Our target was the ribosomal processing cysteine protease Prp from Peptoniphilus: MISIEIYKKDNLFFGFKSQGHADYSNGEYDIVCAGVSTLTQTLYFYLQDKGITDVEESQKQGYLYYKVKKNIEKPEVQAAFEFMLTGLELLKNNYSKYIKLKIMEVQND

Our starting binder was this nanobody, 117 residues long: QVQLQESGGGLVQAGGSLRLSCAASGSISSMDRVGWYRQAPGKQRELVAVISSRIIVYADSVKGRFTISRDNAKNTVYLQMDSLRPEDTAVYYCNAVLYEGEIVRYWGQGTQVTVSS

Folding the sequences together gives this model.
């Protein structure tokens, strides 16, 4: 199972954490893992390409953490998170046994 | 597997210049994204510069002073650092992004850059 947490504060998305493995296929290619990885990593690279470089990040096997530290209110930042969330919801609706998706309201911390 | 080897670090006076090189063991032309990150003691790793197929991005702190380039024939990425400041002191890491069934990021061992006042 892949656990995905999307972080939100004051009605603005600002980060996510993805951890675990879907275990959908018994082999080299897990299409659920590939779909989640593509969506989450594209968010990272898209925002980097837009000049959003003041971020926290941590990555290891089966783990990706990403947080935008400044300028989260910019339309391109919010649109990117909404785009990723839309894609993750589509995956979850079709692979619900393998994906847990949760929006986390964060209070001032 | 890809191996990345940085070189060109060292000690330099403020206002000086250094050129970092990152040699790749695999074909750099298959890498969608290659770049430089740095980490000063007690700080988080931060982006310095990245070059993708059509876009170059710099951190705000280095714009106008640093230039990234790549030479696909030599499988090498360069970071030209001009007008160096003491706050540029850090370990500089080369990074490459490849697709190997999933998106994978490779890191070099790092090269120390020390800028004295």
């Amino acid at each position: 199972m892949i656990s995905i947490e999307i972080y939100k504060k004051d009605n603005l998305f600002f980060g996510f954490k993805s951890q675990g493995h879907a275990d959908y296929s018994n082999g080299e290619y897990d299409i659920v893992c590939a779909g989640v990885s593509t969506l989450t990593q594209t968010l990272y690279f898209y925002l980097q390409d837009k000049g959003i470089t003041d971020v926290e990040e941590s990555q290891k096997q089966g783990y990706l953490y990403y947080k935008v530290k400044k300028n989260i209110e910019k339309p391109e930042v919010q649109a990117a998170f909404e785009f990723m969330l839309t894609g993750l919801e589509l995956l979850k609706n079709n692979y619900s046994k393998y994906i847990k998706l949760k929006i986390m309201e964060v209070q001032n911390d | 597997q890809v191996q990345l080897q940085e070189s060109g670090g060292g000690l330099v006076q403020a206002g000086g210049s250094l050129r970092l090189s990152c040699a790749a063991s695999g074909s750099i032309s298959s890498m969608d994204r290659v770049g430089w990150y740095r980490q000063a003691p007690g700080k988080q790793r931060e982006l310095v510069a990245v070059i993708s197929s059509r876009i170059i991005v710099y951190a705000d702190s280095v714009k106008g002073r640093f230039t990234i380039s790549r030479d696909n024939a030599k499988n090498t990425v360069y970071l030209q650092m001009d007008s160096l400041r003491p706050e540029d002191t850090a370990v500089y890491y080369c990074n490459a992004v490849l697709y190997e069934g999933e998106i994978v990021r490779y890191w070099g061992q790092g090269t120390q850059v020390t800028v004295s006042s």

The site centred on a helical stretch of the target, where the aromatic Tyr44 and Phe45 lay among the polar Gln41, Gln48 and Asp49. Beside it ran a strand carrying Glu56, Glu57 and Gln59. The nanobody met this surface with all three CDR loops and with its framework, whose Tyr37 hydrogen-bonded to target Tyr44 and Gln48.

Every structure and binding outcome here was computed, with nothing measured in a lab. Residues are numbered sequentially along each chain, without an antibody scheme. Each round was compared with the best design up to that point, which I'll call the parent sequence.

We began with two changes, D32N in CDR1 and I103V in CDR3. Binder Asp32 had no lasting contact with the target, while Ile103 rested against target Gln41 and Phe45 and made a backbone hydrogen bond to Gln41. In this binder, the pair boosted predicted binding, and both were carried forward. Asn32 still had no partner, but Val103 lay against target Ser37 and Gln41, its backbone now bonding to Ser37. Binder Tyr99 gained hydrogen bonds to target Thr38 and the Ala34 backbone, and binder Glu102 met target Cys33. CDR3 may have seated better, though neither change was tested alone.

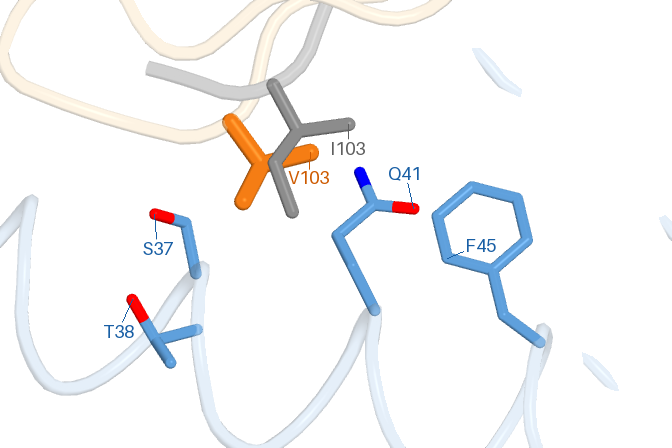
Here is I103V, with the old side chain in gray, the new one in orange, and target Ser37, Thr38, Gln41 and Phe45 in blue. Throughout, dashed lines are the polar contacts of just the one model drawn; the text counts only contacts that most of the models share.

Round two, Y99F, took the hydroxyl off that CDR3 tyrosine, which had been bonding to target Ala34 and Thr38. As for this change, the binder was predicted to end up binding about as well as before, and the parent sequence stood. Phe99 gave up the hydrogen bonds and leaned on target Ala34, suggesting that the ring could serve without them.

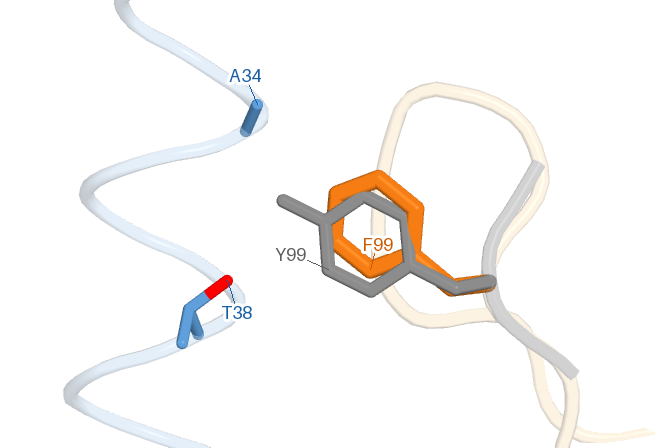
Y99F is shown beside target Ala34 and Thr38.

Next came R33Y in CDR1. The arginine lay against target Phe45, hydrogen-bonded to Gln48 and formed a salt bridge with Asp49. In the presence of tyrosine, modelled binding appeared greatly diminished, and Arg33 stayed. The variant could not be placed reliably on the target. Presumably an uncharged ring could not replace a flexible chain whose positive tip reached the aspartate.

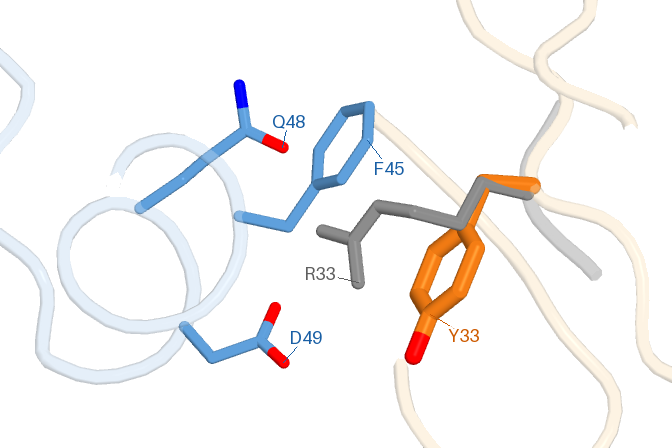
R33Y is laid onto the earlier design's pose, with target Phe45, Gln48 and Asp49.

In round four, two changes were made to CDR3: G101Y and R105W. Gly101 only grazed target Tyr29, Asp30 and Ala34. Arg105 hydrogen-bonded to target Gln41, lay across Tyr44, Phe45 and Gln59, and formed a salt bridge with Glu57. The predicted outcome for binding was essentially no change, so neither was kept. Tyr101 reached target Glu28 and Tyr29. Trp105 preserved the arginine's contacts except the salt bridge, and binder Arg45 picked up target Glu57 instead. Another large side chain could perhaps stand in at 105, although the two changes might have offset each other.

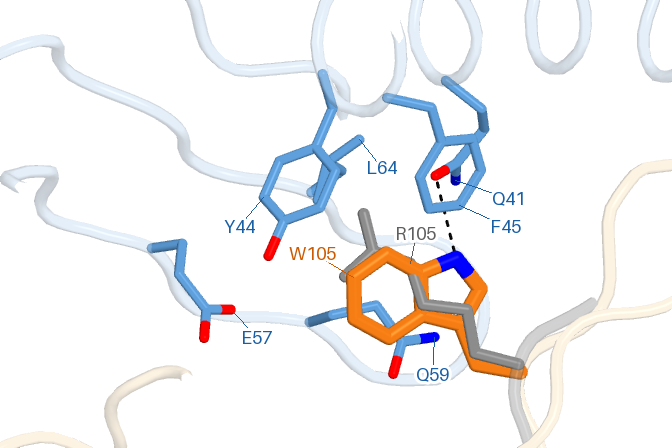
R105W appears among target Gln41, Tyr44, Phe45, Glu57, Gln59 and Leu64.

Round five tried E102L, at the CDR3 glutamate that touched target Cys33. The binder with leucine was a weaker predicted hit than the parent sequence and was set aside. Leu102 merely brushed target Ala34 and Ser37. Binder Tyr99 lost its bond to the target's Ala34 backbone, and Val103 its packing against target Ser37, so the branched side chain may have unsettled the loop.

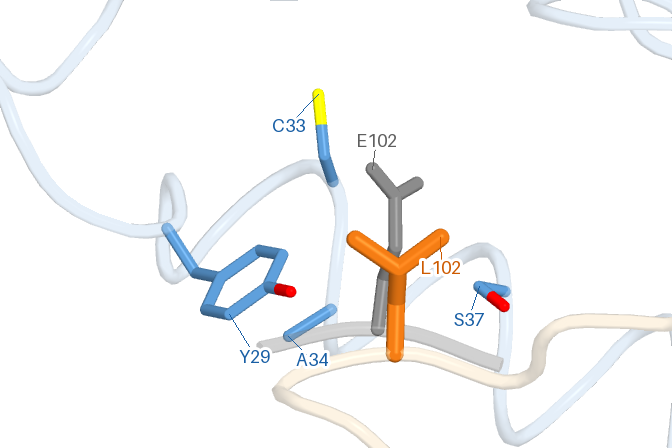
This view shows E102L with target Tyr29, Cys33, Ala34 and Ser37.

Round six combined V50P in CDR2 with Y99F. Val50 sat against target Gln48, and Tyr99 bonded to target Ala34 and Thr38. In this binder, the changes sharply reduced predicted binding, and both were dropped. Phe99 again leaned on target Ala34, while Pro50 hardly reached Gln48. Binder Arg33 lost its hydrogen bond to target Gln48, and binder Trp107 lost one to target Gln59, although Arg105 gained one there. Since Y99F alone had been neutral, suspicion fell on proline, which restricts the backbone and lacks an amide hydrogen.

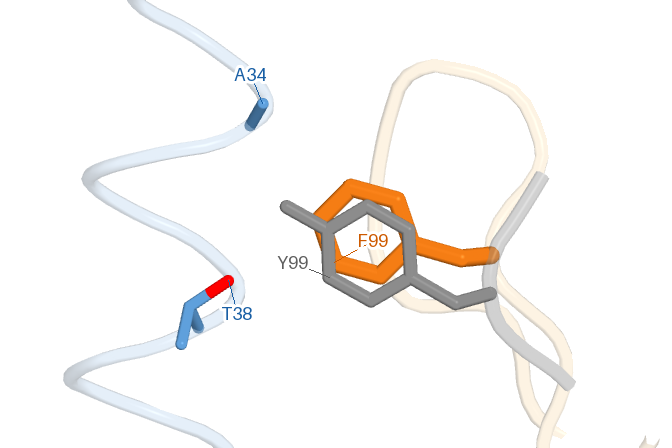
Y99F is drawn with target Ala34 and Thr38.

Then E102G removed the CDR3 side chain that touched target Cys33. With this change, the binder ended up binding better in the prediction, and glycine joined the parent sequence. Gly102 only skimmed target Ala34 and Ser37, but binder Tyr99 now packed against target Thr38 while losing its bond to Ala34. Binder Arg33 also lost its bond to target Gln48, and Ile55 its packing against target Asp49. Those contacts hardly explained a gain; perhaps glycine's flexibility let the loop settle more comfortably.

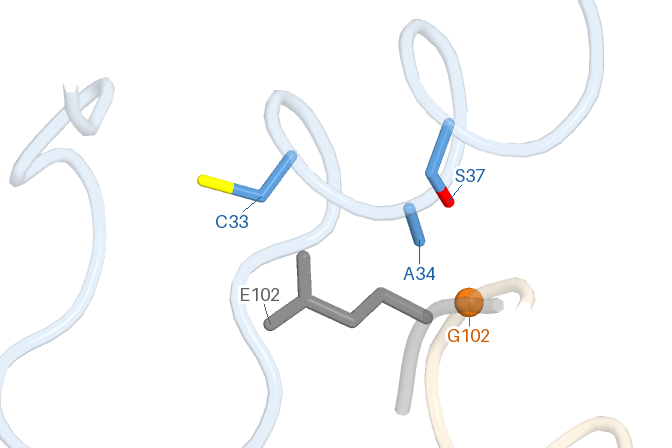
E102G is seen next to target Cys33, Ala34 and Ser37.

Round eight made V104N, at a CDR3 position with no regular partner on the target. In the presence of asparagine, computed binding appeared diminished, so valine remained. Asn104 found no partner either, yet binder Tyr99 lost its packing against target Thr38, Arg105 its salt bridge to target Glu57, and Trp107 its bond to target Gln59. The valine may have helped hold its neighbours in position.

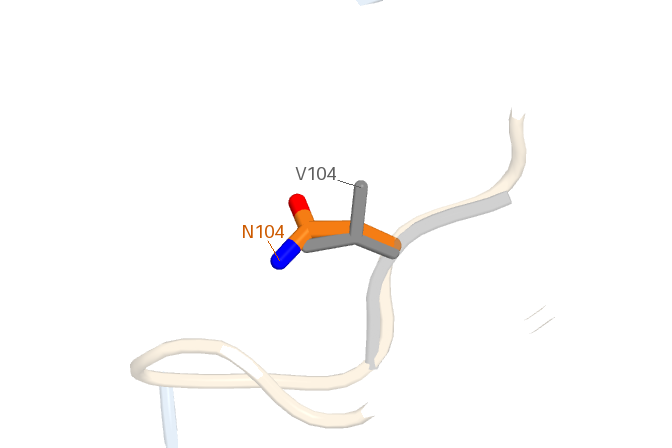
V104N is shown with no target residue close enough to draw.

Round nine made two CDR3 changes, V97E and R105Y. Val97 rested on target Phe45, and Arg105 engaged target Gln41, Tyr44, Glu57 and Gln59. The outcome for predicted binding was a steep decline, and the parent sequence held. No dependable arrangement of the complex emerged. Putting an acid against an aromatic ring could have been costly, as could losing the salt bridge, and this round could not separate them.

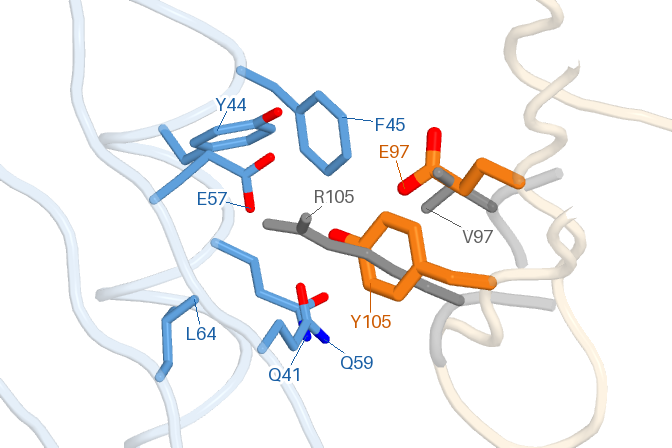
R105Y and V97E appear with target Gln41, Tyr44, Phe45, Glu57, Gln59 and Leu64.

With Y99N we returned to the CDR3 tyrosine, which both hydrogen-bonded to and pressed against target Thr38. The binder with asparagine was a far weaker predicted hit than the parent sequence and was discarded. Asn99 held no stable contact with the target. Recall that phenylalanine had been tolerated: the ring's reach and surface probably mattered more than the ability to hydrogen-bond.

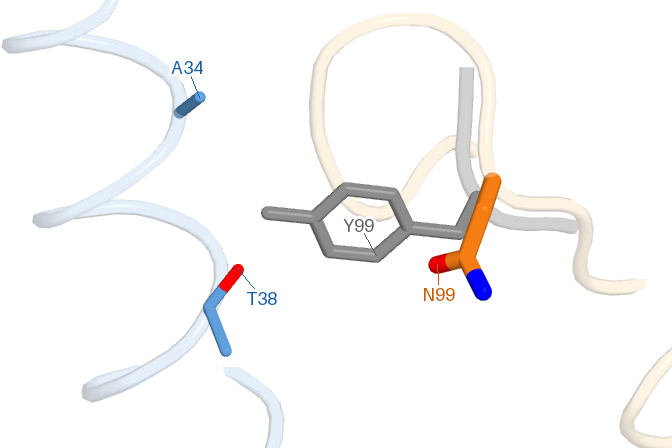
Here Y99N is pictured with target Ala34 and Thr38.

Round eleven, I55V, shortened a CDR2 side chain that only just met target Asp49. In this binder, the change did not appreciably alter expected binding and was not adopted. Val55 sat against target Asp49, and binder Arg33 recovered its bond to target Gln48, but these additions apparently counted for little.

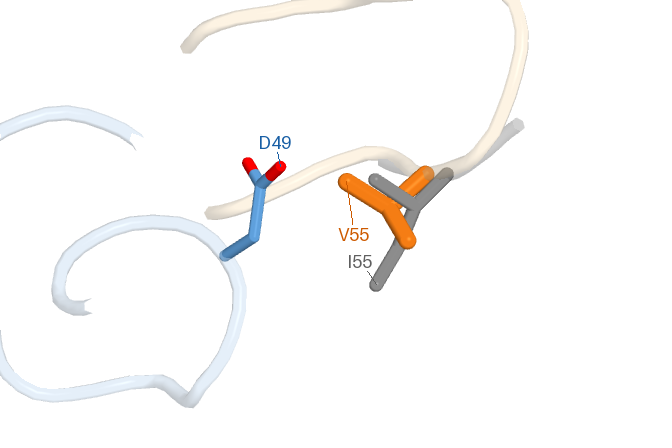
I55V is shown alongside target Asp49.

Also in CDR2, V50E replaced the valine lying against target Gln48. As for this variant, it was predicted to bind far worse, and Val50 stayed. There was no trustworthy pose from which to read contacts. Burying a charge here, near the target's acidic Asp49, was plausibly unfavourable. Together with the proline result, this pointed to a need for a small hydrophobic residue on an ordinary backbone.

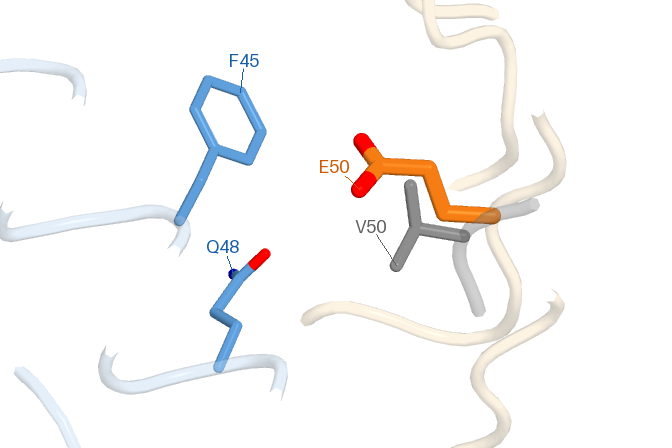
V50E is drawn with target Phe45 and Gln48.

Round thirteen tried V97Q, at the CDR3 valine resting on target Phe45. In the presence of glutamine, modelled binding appeared much diminished, and the change was rejected. Gln97 still touched Phe45, and binder Arg105 gained a bond to target Gln59. However, binder Tyr99 lost its hold on target Thr38, and Val103 its backbone bond to target Ser37. A longer, polar side chain on this hydrophobic spot seemed to displace the loop, even without a charge.

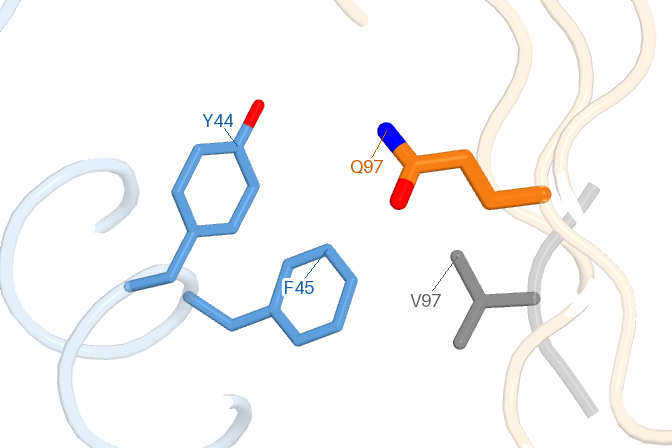
V97Q appears beside target Tyr44 and Phe45.

The next change was G102A, adding a methyl group where CDR3 skimmed target Ala34 and Ser37. The outcome for computed binding was a decline, so glycine was retained. Ala102 made the same faint contacts. Binder Arg33 regained its bond to target Gln48, but Tyr99 no longer packed against target Thr38. That fitted the idea that the loop benefited from glycine's small size or backbone freedom.

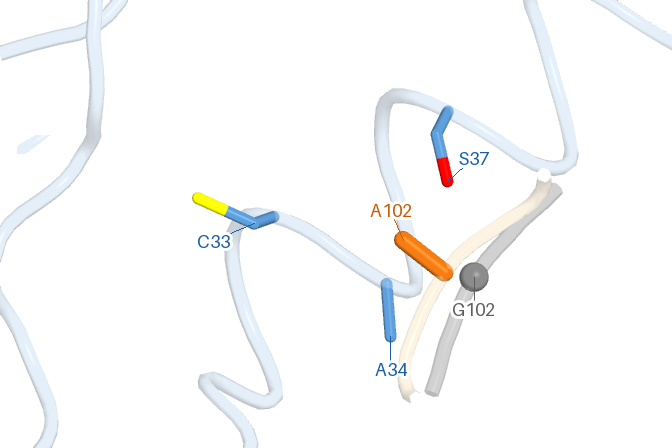
G102A is seen with target Cys33, Ala34 and Ser37.

Round fifteen made R105V in CDR3, where arginine bonded to target Gln41, lay along Tyr44 and Gln59, and paired with Glu57. The binder with valine was a much weaker predicted hit than the parent sequence and went no further. Its position on the target was left uncertain. Valine was probably too short to span the helix and strand as arginine and tryptophan had done.

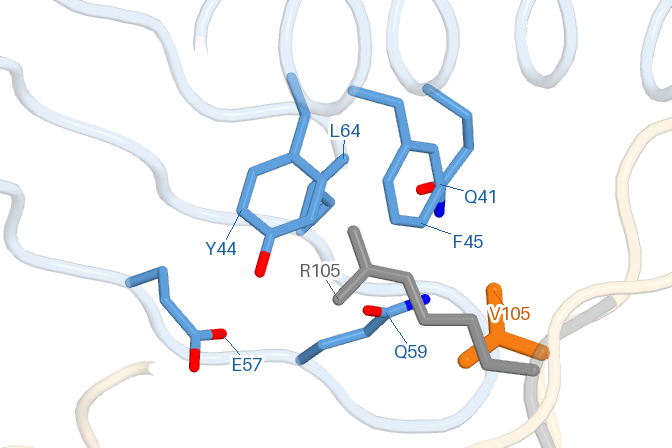
R105V is shown among target Gln41, Tyr44, Phe45, Glu57, Gln59 and Leu64.

Round sixteen, I55G, removed the CDR2 side chain that grazed target Asp49. In this binder, the change boosted predicted binding and was kept. Gly55 had no persistent contact itself. Its neighbour Arg54 traded a salt bridge with target Asp49 for packing against it, binder Arg33 regained its bond to target Gln48, and Val103 reached target Phe45. Since valine had made little difference, the gain may have needed the extra room or flexibility that glycine offered.

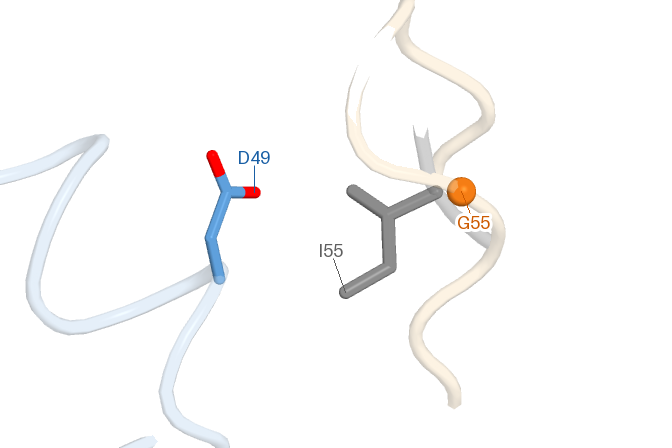
I55G is pictured with target Asp49.

That gave us the best design overall, carrying D32N, I55G, E102G and I103V. It had a confidently modelled interface and was predicted to bind far better than the start. Here is its sequence: QVQLQESGGGLVQAGGSLRLSCAASGSISSMNRVGWYRQAPGKQRELVAVISSRGIVYADSVKGRFTISRDNAKNTVYLQMDSLRPEDTAVYYCNAVLYEGGVVRYWGQGTQVTVSS

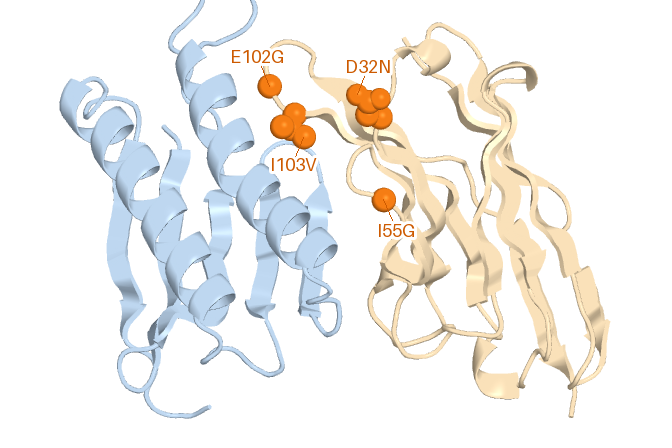
The whole final complex is shown with the target in pale blue, the binder in pale orange, and side chains that differ from the start as orange spheres.

So what did this target want from a binder? The predictions favoured arginine at binder position 33, facing target Phe45, Gln48 and Asp49, and small hydrophobic valines at 50 and 97, against target Gln48 and Phe45. They favoured an aromatic ring at 99, near target Thr38, and a far-reaching side chain such as arginine at 105, spanning target Gln41, Tyr44, Glu57 and Gln59. Binder Val103 added backbone bonds to the helix, though its benefit was never separated from that of Asn32. Framework Tyr37, Gln44, Leu47 and Trp107 also lined the modelled interface but were never varied.

Around those contacts, the predictions preferred glycine at binder positions 55 and 102 and valine at 104, all of which made little or no contact themselves. They argued against tyrosine at 33, glutamate and probably proline at 50, longer polar residues at 97, short side chains at 99 or 105, leucine or alanine at 102, and asparagine at 104.